# Designing a minibinder for a Thermoprotei DNA polymerase beta domain protein region

Target sequence: MVDSRLKLLREWKKVVQVFASIVKMLYPESEVYLFGGAAEKRLTVLSDIDVMVVLRERVTPEKRVEVIARIWETLEKAGIPPYYPLEIHVVDPKTLEEYKRRGAKLIKLA

Starting binder sequence: MIRYHVLVRNETEKKSKLKVFELEGDPKDSEEMASQIAKKLGIDPSKAKLLLETKSGKVRIFEIDGQKYAVRIISEEPIN

This is the structural model for those sequences.
């Protein structure tokens, strides 16, 4: 168990691809991005991996909780533990444009 | 005073289901968080302690009544 989890941390790019596939399965019209330290190649072993899910609908606080919880439930079934350092940001297109306007580096995953 | 949601997974019992709880207070206060989680699980809050916290503070491992729980903060909303 410990060896498998250490391997998951070393292979974070594969975990991010699994994340993106799961999000597209659950929300086919969404867009998925990598951003933050991982996108800027500044990731350390202790850093969170920032990922963004862009929904085409309004994101209320209740919707955000529902979406994040559903994604994590599915990630756990795929072997990604809930303590994996993946930080999921659920936003609408307006917020995505604000990130772009501020110069954030965004790598589209799906 | 913040309303926040946590994912809670019993890491000791693999067949347990992932649970979502709504908590209130300061998500930086691990003792307060653990107490609320223990109460929602029907466990004496005095039997909870923090084992590990990630650098971001978003994930914590608690020991509650001899079992390990992984806890992730998934939302934070100011109440007032």
């Amino acid at each position: 168990m410990v060896d498998s989890r250490l391997k998951l941390l070393r292979e974070w790019k594969k975990v991010v691809q699994v994340f993106a596939s799961i999000v597209k399965m659950l929300y086919p019209e969404s867009e998925v991005y990598l951003f933050g330290g991982a996108a800027e190649k500044r990731l350390t072993v202790l850093s969170d991996i920032d990922v963004m899910v862009v929904l085409r609908e309004r994101v209320t606080p209740e919707k955000r909780v529902e979406v994040i919880a559903r994604i994590w439930e599915t990630l756990e079934k795929a072997g990604i533990p809930p303590y994996y350092p993946l930080e999921i940001h659920v936003v609408d297109p307006k917020t995505l444009e604000e990130y772009k306007r501020r110069g954030a580096k965004l790598i589209k995953l799906a | 005073m913040i309303r926040y949601h946590v994912l809670v997974r019993n890491e000791t019992e693999k067949k347990s289901k992932l649970k979502v709880f709504e908590l209130e207070g300061d998500p930086k206060d691990s003792e307060e968080m653990a107490s609320q989680i223990a109460k929602k699980l029907g466990i004496d809050p005095s039997k909870a302690k923090l084992l590990l916290e990630t650098k971001s503070g978003k994930v914590r491992i608690f020991e509650i009544d001899g079992q390990k729980y992984a806890v992730r903060i998934i939302s934070e909303e100011p109440i007032n």

All structures and binding effects described here are computed predictions, not laboratory measurements.

## Round 1: I74L

What happens when the binder's loop residue I74 becomes leucine?

Predicted binding stays level with the parent sequence, the best design so far, so the swap is dropped. Isoleucine lies against target I68, whereas leucine meets target V65, and binder L18 loses target E73. Trading one hydrophobic neighbor for another appears to gain nothing.

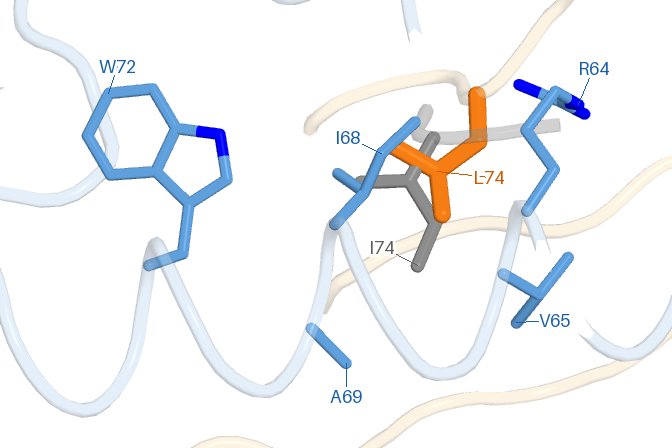
I74L near target V65 and I68, with the old side chain gray, the new one orange and target residues blue. Dashes in these pictures mark polar contacts in a single prediction; some don't hold up in repeat predictions, and the text doesn't count them.

## Round 2: L7E/R9Y

How does the binder fare with glutamate and tyrosine in its first strand?

The pair is predicted to impair binding severely and is discarded. L7 originally rests on target A69 and W72, while R9 touches target P82 and forms a salt bridge with target E76. The variant has no reliable pose. Putting charge on a hydrophobic patch and removing the bridge are both plausible causes.

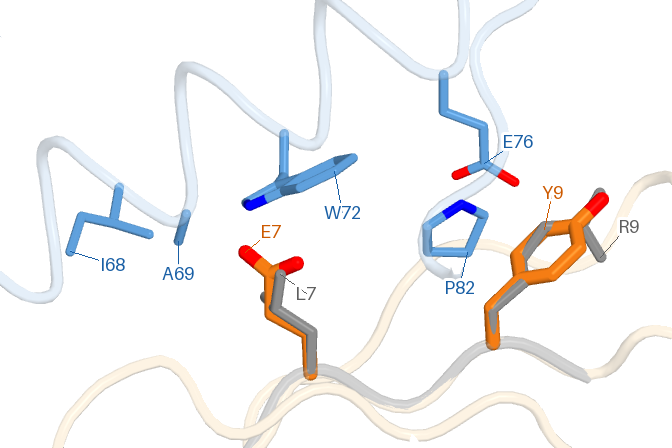
L7E/R9Y laid onto the earlier pose, near target A69, W72, E76 and P82.

## Round 3: H5F/A70H/I74G

What comes of changing two strand residues and a loop residue together?

This variant falls far behind in the prediction and is not kept. In the parent sequence, H5 contacts target V65, A70 grazes target P82, and I74 covers target I68. Glycine removes that hydrophobic cover, but with no dependable pose, no single swap can be blamed.

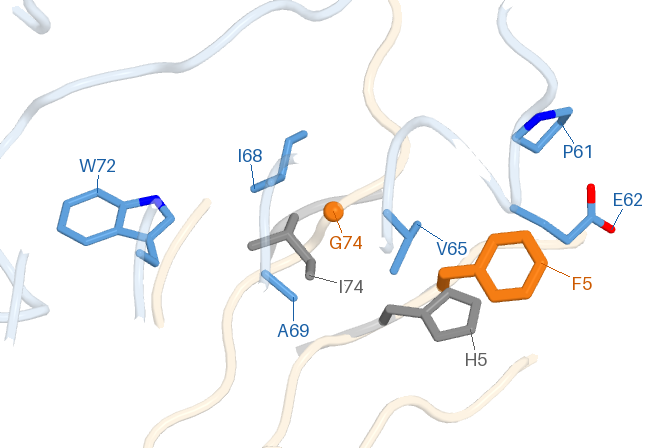
H5F and I74G near target V65 and I68.

## Round 4: K15E

What does reversing the charge at binder loop position 15 do?

It is predicted to be tolerated, without benefit, so lysine stays. Neither side chain holds a steady target contact, which may explain the indifference. Elsewhere, binder A70 replaces R9 against target P82.

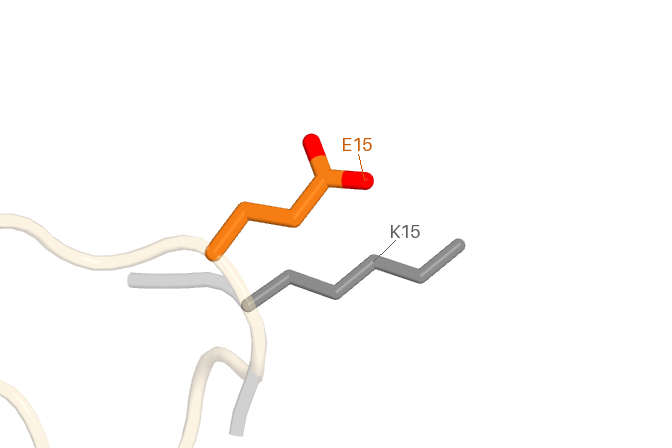
K15E, with no target residue close enough to draw.

## Round 5: K55P

How does proline compare with lysine at binder loop position 55?

K55P is predicted to improve binding and enters the parent sequence. Lysine only brushes target L46, while proline nestles against both L46 and target R5. Its compact, nonpolar ring probably suits the leucine and may steady the loop. Binder E11 and A70 also take over target P82 from R9.

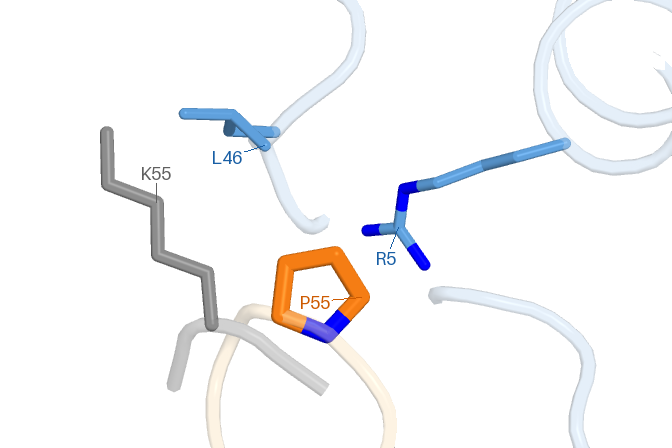
K55P beside target R5 and L46.

## Round 6: L52A/A70E

What follows from shrinking one binder strand residue and charging another?

The result is a poorer predicted binder, and both swaps are dropped. Alanine gives up L52's contact with target M1. E70 still touches target P82, but binder E11 no longer does. A carboxylate may be ill suited to that nonpolar ring, though its effect is not isolated.

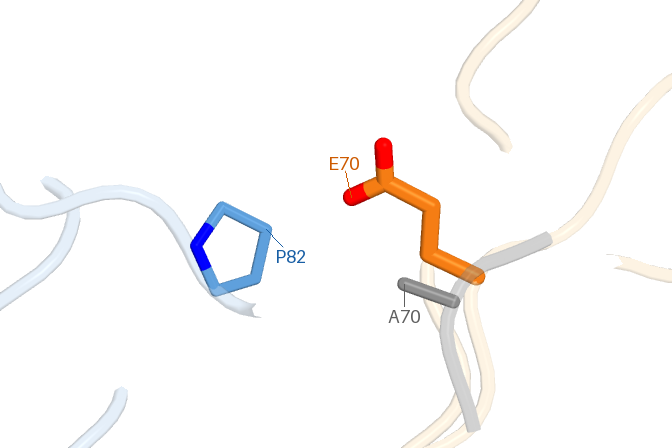
A70E beside target P82.

## Round 7: L52Y/S75I

How do tyrosine in the binder's third strand and isoleucine in its tail perform?

Together they outperform the parent sequence in silico and are carried forward. The contacts offer little explanation: Y52 also lets go of target M1, and position 75 merely shifts from grazing target V65 to grazing R64. Binder E76 gains target P61, while binder L18 loses target E73.

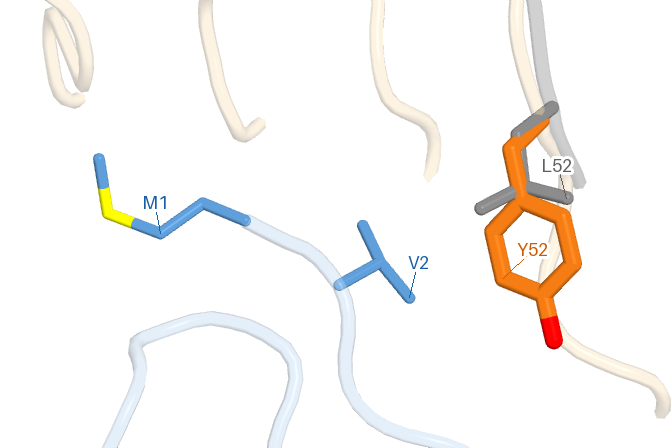
L52Y near target M1 and V2.

## Round 8: H5I/V20L

What about aliphatic swaps in the binder's first two strands?

They are predicted to be highly damaging and are left out. Beforehand, H5 sits on target V65, and V20 just reaches target V65 and A69. Afterwards, no trustworthy pose emerges. Although this patch is nonpolar, added hydrophobicity alone seems insufficient.

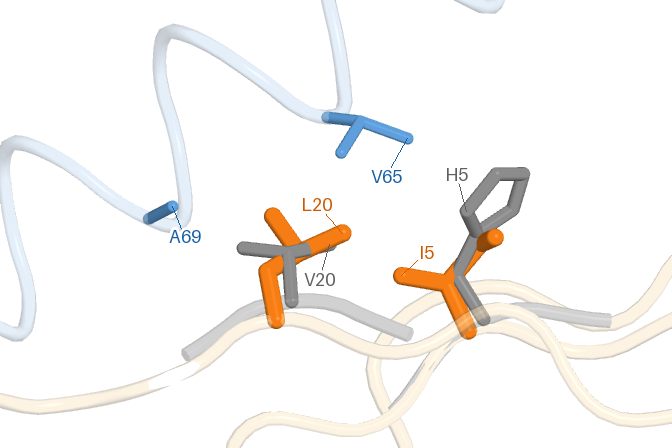
H5I/V20L near target V65 and A69.

## Round 9: L7M/Y52W/I79L

How does the binder respond to three chemically conservative swaps?

It underperforms by a wide margin in silico, so the parent sequence stands. M7 keeps leucine's contacts with target A69 and W72 and adds I68. Position 52 still has no steady partner, tail residue 79 loses its faint touch on target E98 and R102, and binder E76 leaves target P61. These modest changes do not explain so large a drop.

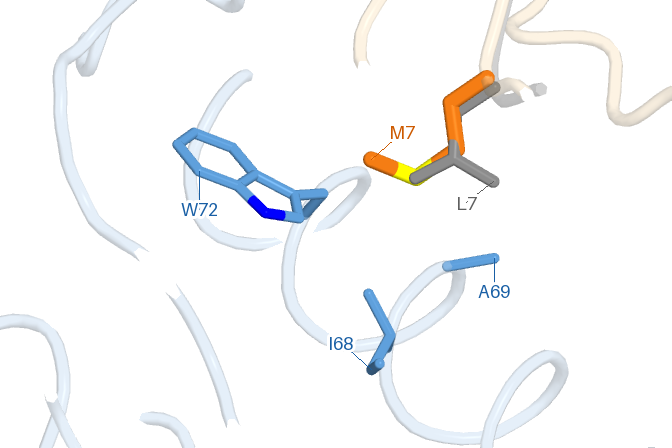
L7M against target I68, A69 and W72.

## Round 10: R9K/S56K/A70S

What is the effect of two lysines and a serine along the binder's interface?

The trio comes out ahead in the prediction and is adopted. K9 preserves the salt bridge to target E76 and the contact with P82. K56 loses serine's hydrogen bond to target D48, only skimming it and L46. Binder S70 and E11 both move from target P82 to Y83, and L18 regains target E73. Fuller coverage of Y83 may help, but no swap can claim the credit alone.

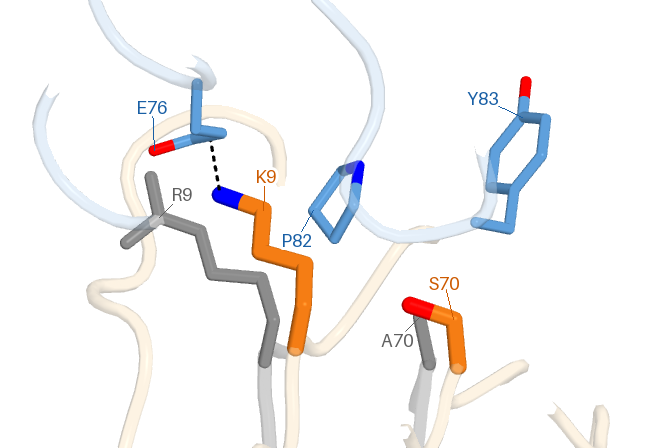
R9K and A70S near target E76, P82 and Y83.

## Round 11: Q36L

What does leucine do at position 36 in the binder's helix?

Predicted binding is essentially unchanged, and glutamine remains. Neither residue steadily engages the target, so the nonpolar side chain has no evident partner there. Binder K58 picks up target E87, to no clear advantage.

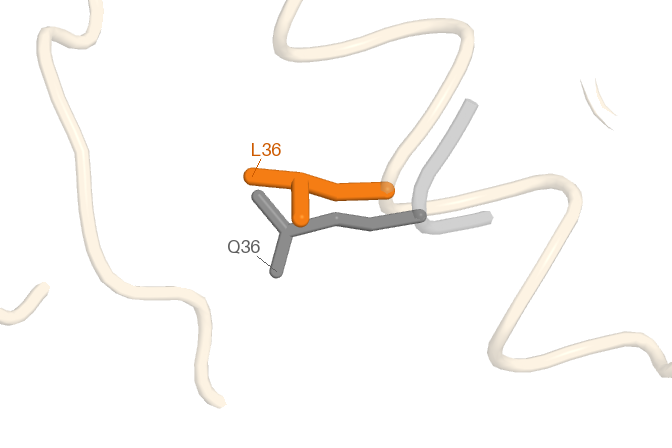
Q36L, with no target residue within drawing range.

## Round 12: P55Y

How does an aromatic side chain compare with proline in the binder's loop?

Tyrosine makes a poorer predicted binder, so proline is retained. Y55 lies against target P85 and abandons R5 and L46. Since proline also beats lysine here, a compact fit against those two residues probably matters more than reach.

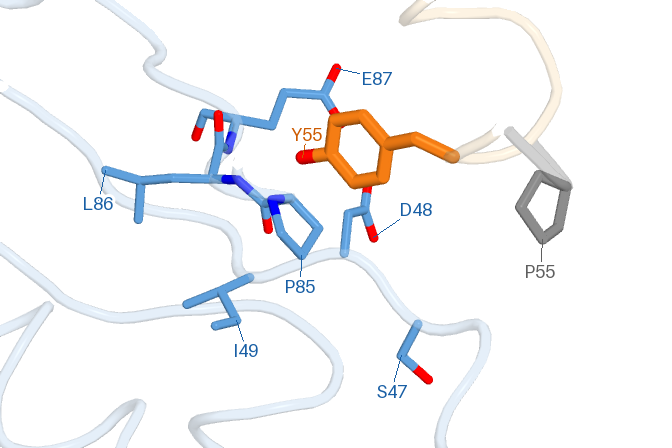
P55Y near target D48, P85 and E87, with the old binder laid onto the new pose.

## Round 13: E11K/E77Y/N80L

What happens when three polar residues in the binder's loop and tail are replaced?

The swaps are predicted to impair binding sharply, and none is kept. Y77 meets target P61 and removes a like-charge pairing with target E87, while binder I75 gains target R64, V65 and I68. However, K11 retains little of glutamate's contact with target Y83, and L80 loses a slight touch on R102. Binder K9, S70 and I74 also release target P82, Y83 and V65, respectively. Losses around P82 and Y83 may outweigh the tail's gains.

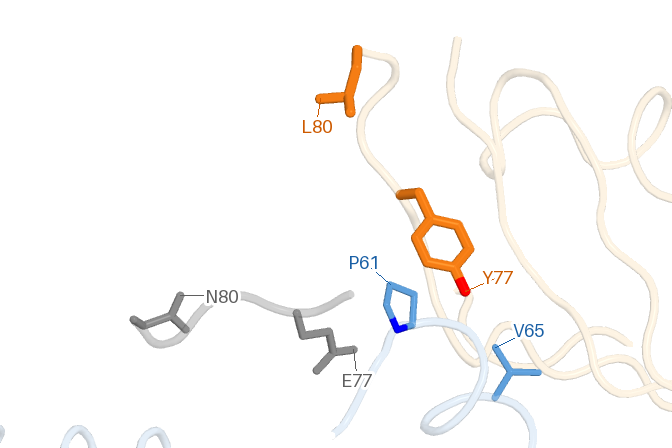
E77Y and N80L, with target P61 and V65 drawn and the old binder laid onto the new pose.

## Round 14: V20L/K68E

How does V20L behave alongside a charge reversal in the binder's fifth strand?

This combination is predicted to be advantageous and becomes the parent sequence. The longer leucine settles onto target V65 and A69, nonpolar residues that valine hardly reaches. E68 brushes target M1 and V2, where lysine has no steady contact. Neither swap is tested alone, but the result suggests that H5I, or its pairing with leucine, lies behind round 8's drop.

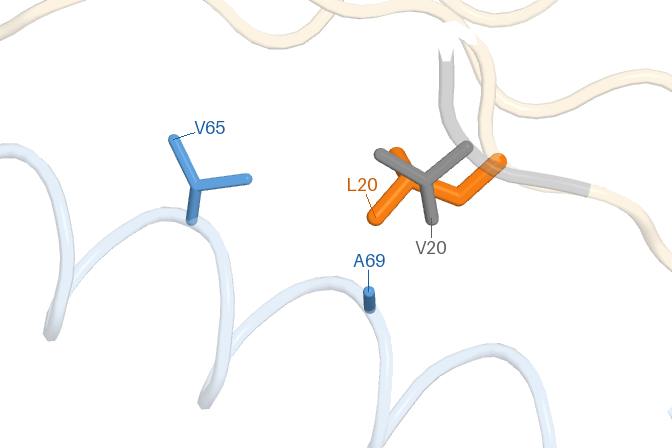
V20L against target V65 and A69.

## Round 15: M33L/S35K

What do two swaps in the binder's helix change?

The variant ties with the parent sequence in the prediction and is set aside. Neither position has a steady target partner before or after, and a new contact between binder E76 and target P61 brings no evident benefit.

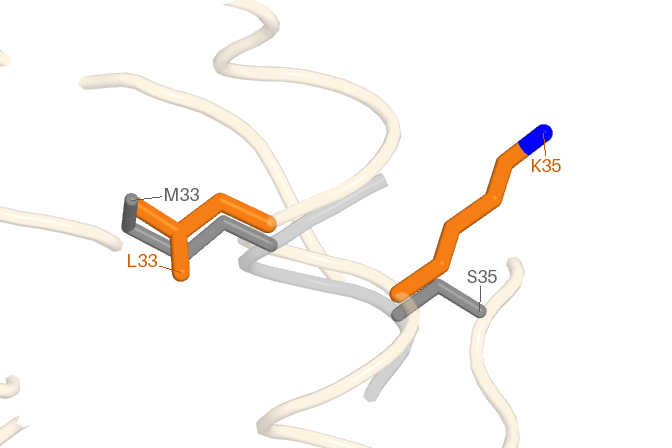
M33L/S35K, with no target residue near enough to show.

## Round 16: L7K/L18Q

How do polar side chains fare in place of two binder leucines?

They are predicted to be very damaging, and the leucines stay. The pose shifts: K7 keeps target W72 and bridges to target E76 but loses A69. Q18 hydrogen-bonds to the backbone of target A69 and keeps E73, yet leaves W72 and P82. Binder K9 loses its salt bridge and target P82, while E11 leaves target Y83 and nears the like-charged target E76. The new polar bonds apparently cannot replace the hydrophobic packing.

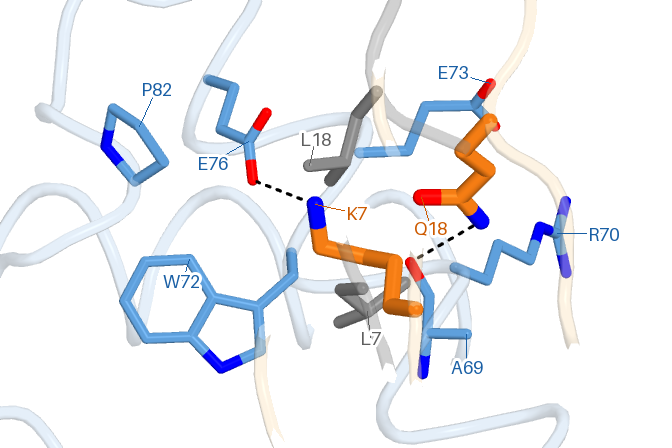
L7K/L18Q near target A69, W72, E73 and E76.

## Round 17: I37V

What results from trimming position 37 in the binder's helix?

The swap is neutral in silico and is not adopted. Neither side chain has a steady hold on the target. In the tail, binder E76 gains target V65, while I75 loses a backbone hydrogen bond to target R64.

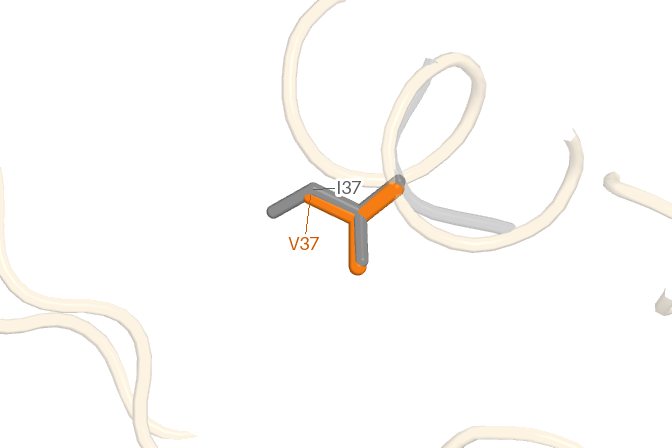
I37V, with no target residue close enough to draw.

## Round 18: P78E

How does glutamate compare with proline in the binder's tail?

Predicted binding holds about steady, and proline stays. Neither residue makes a lasting target contact, which may be why the added charge matters little.

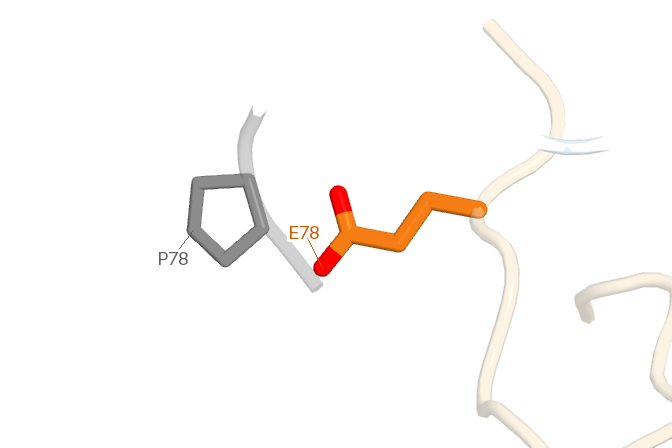
P78E, with the old binder laid onto the new pose and no target residue in range.

## What the target wants

The best design comes from round 14 and is a far better predicted binder than the start, with a confidently modelled interface. It carries R9K/V20L/L52Y/K55P/S56K/K68E/A70S/S75I.

Final binder sequence: MIRYHVLVKNETEKKSKLKLFELEGDPKDSEEMASQIAKKLGIDPSKAKLLYETPKGKVRIFEIDGQEYSVRIIIEEPIN

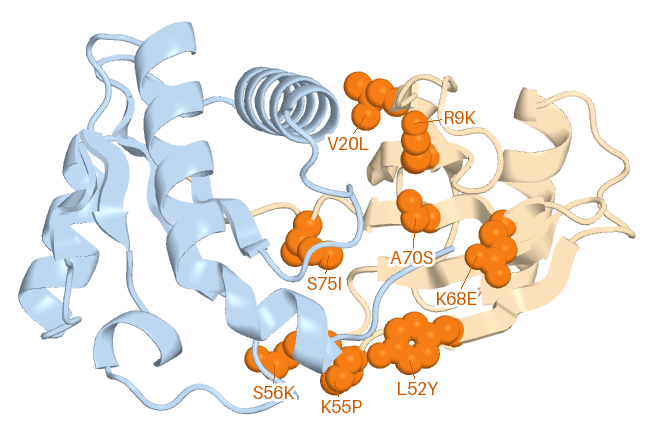
The final complex, with the target pale blue, the binder pale orange and side chains that differ from the start as orange spheres.

The predictions favor hydrophobic cover for the target helix bearing V65, I68, A69 and W72, supplied by binder L7, L18, L20 and I74 together with H5. Beside it, they favor a positive side chain at binder position 9 facing target E76. Binder E11, V59 and S70 surround target Y83, and compact P55 fits against target R5 and L46.

Binder R72, never varied, lies on target W72 and hydrogen-bonds to the backbone of P82, Y84 and L86. At the edges, binder K58 forms a salt bridge with target E87, and binder E76 forms one with target R64.

The predictions argue against tyrosine at binder position 55 and, from combined swaps only, against replacing H5 or L7, making L18 polar, or loosening the hold on target P82 and Y83. Swaps at binder positions with no steady target contact, such as those tried in its helix, generally bring little predicted gain.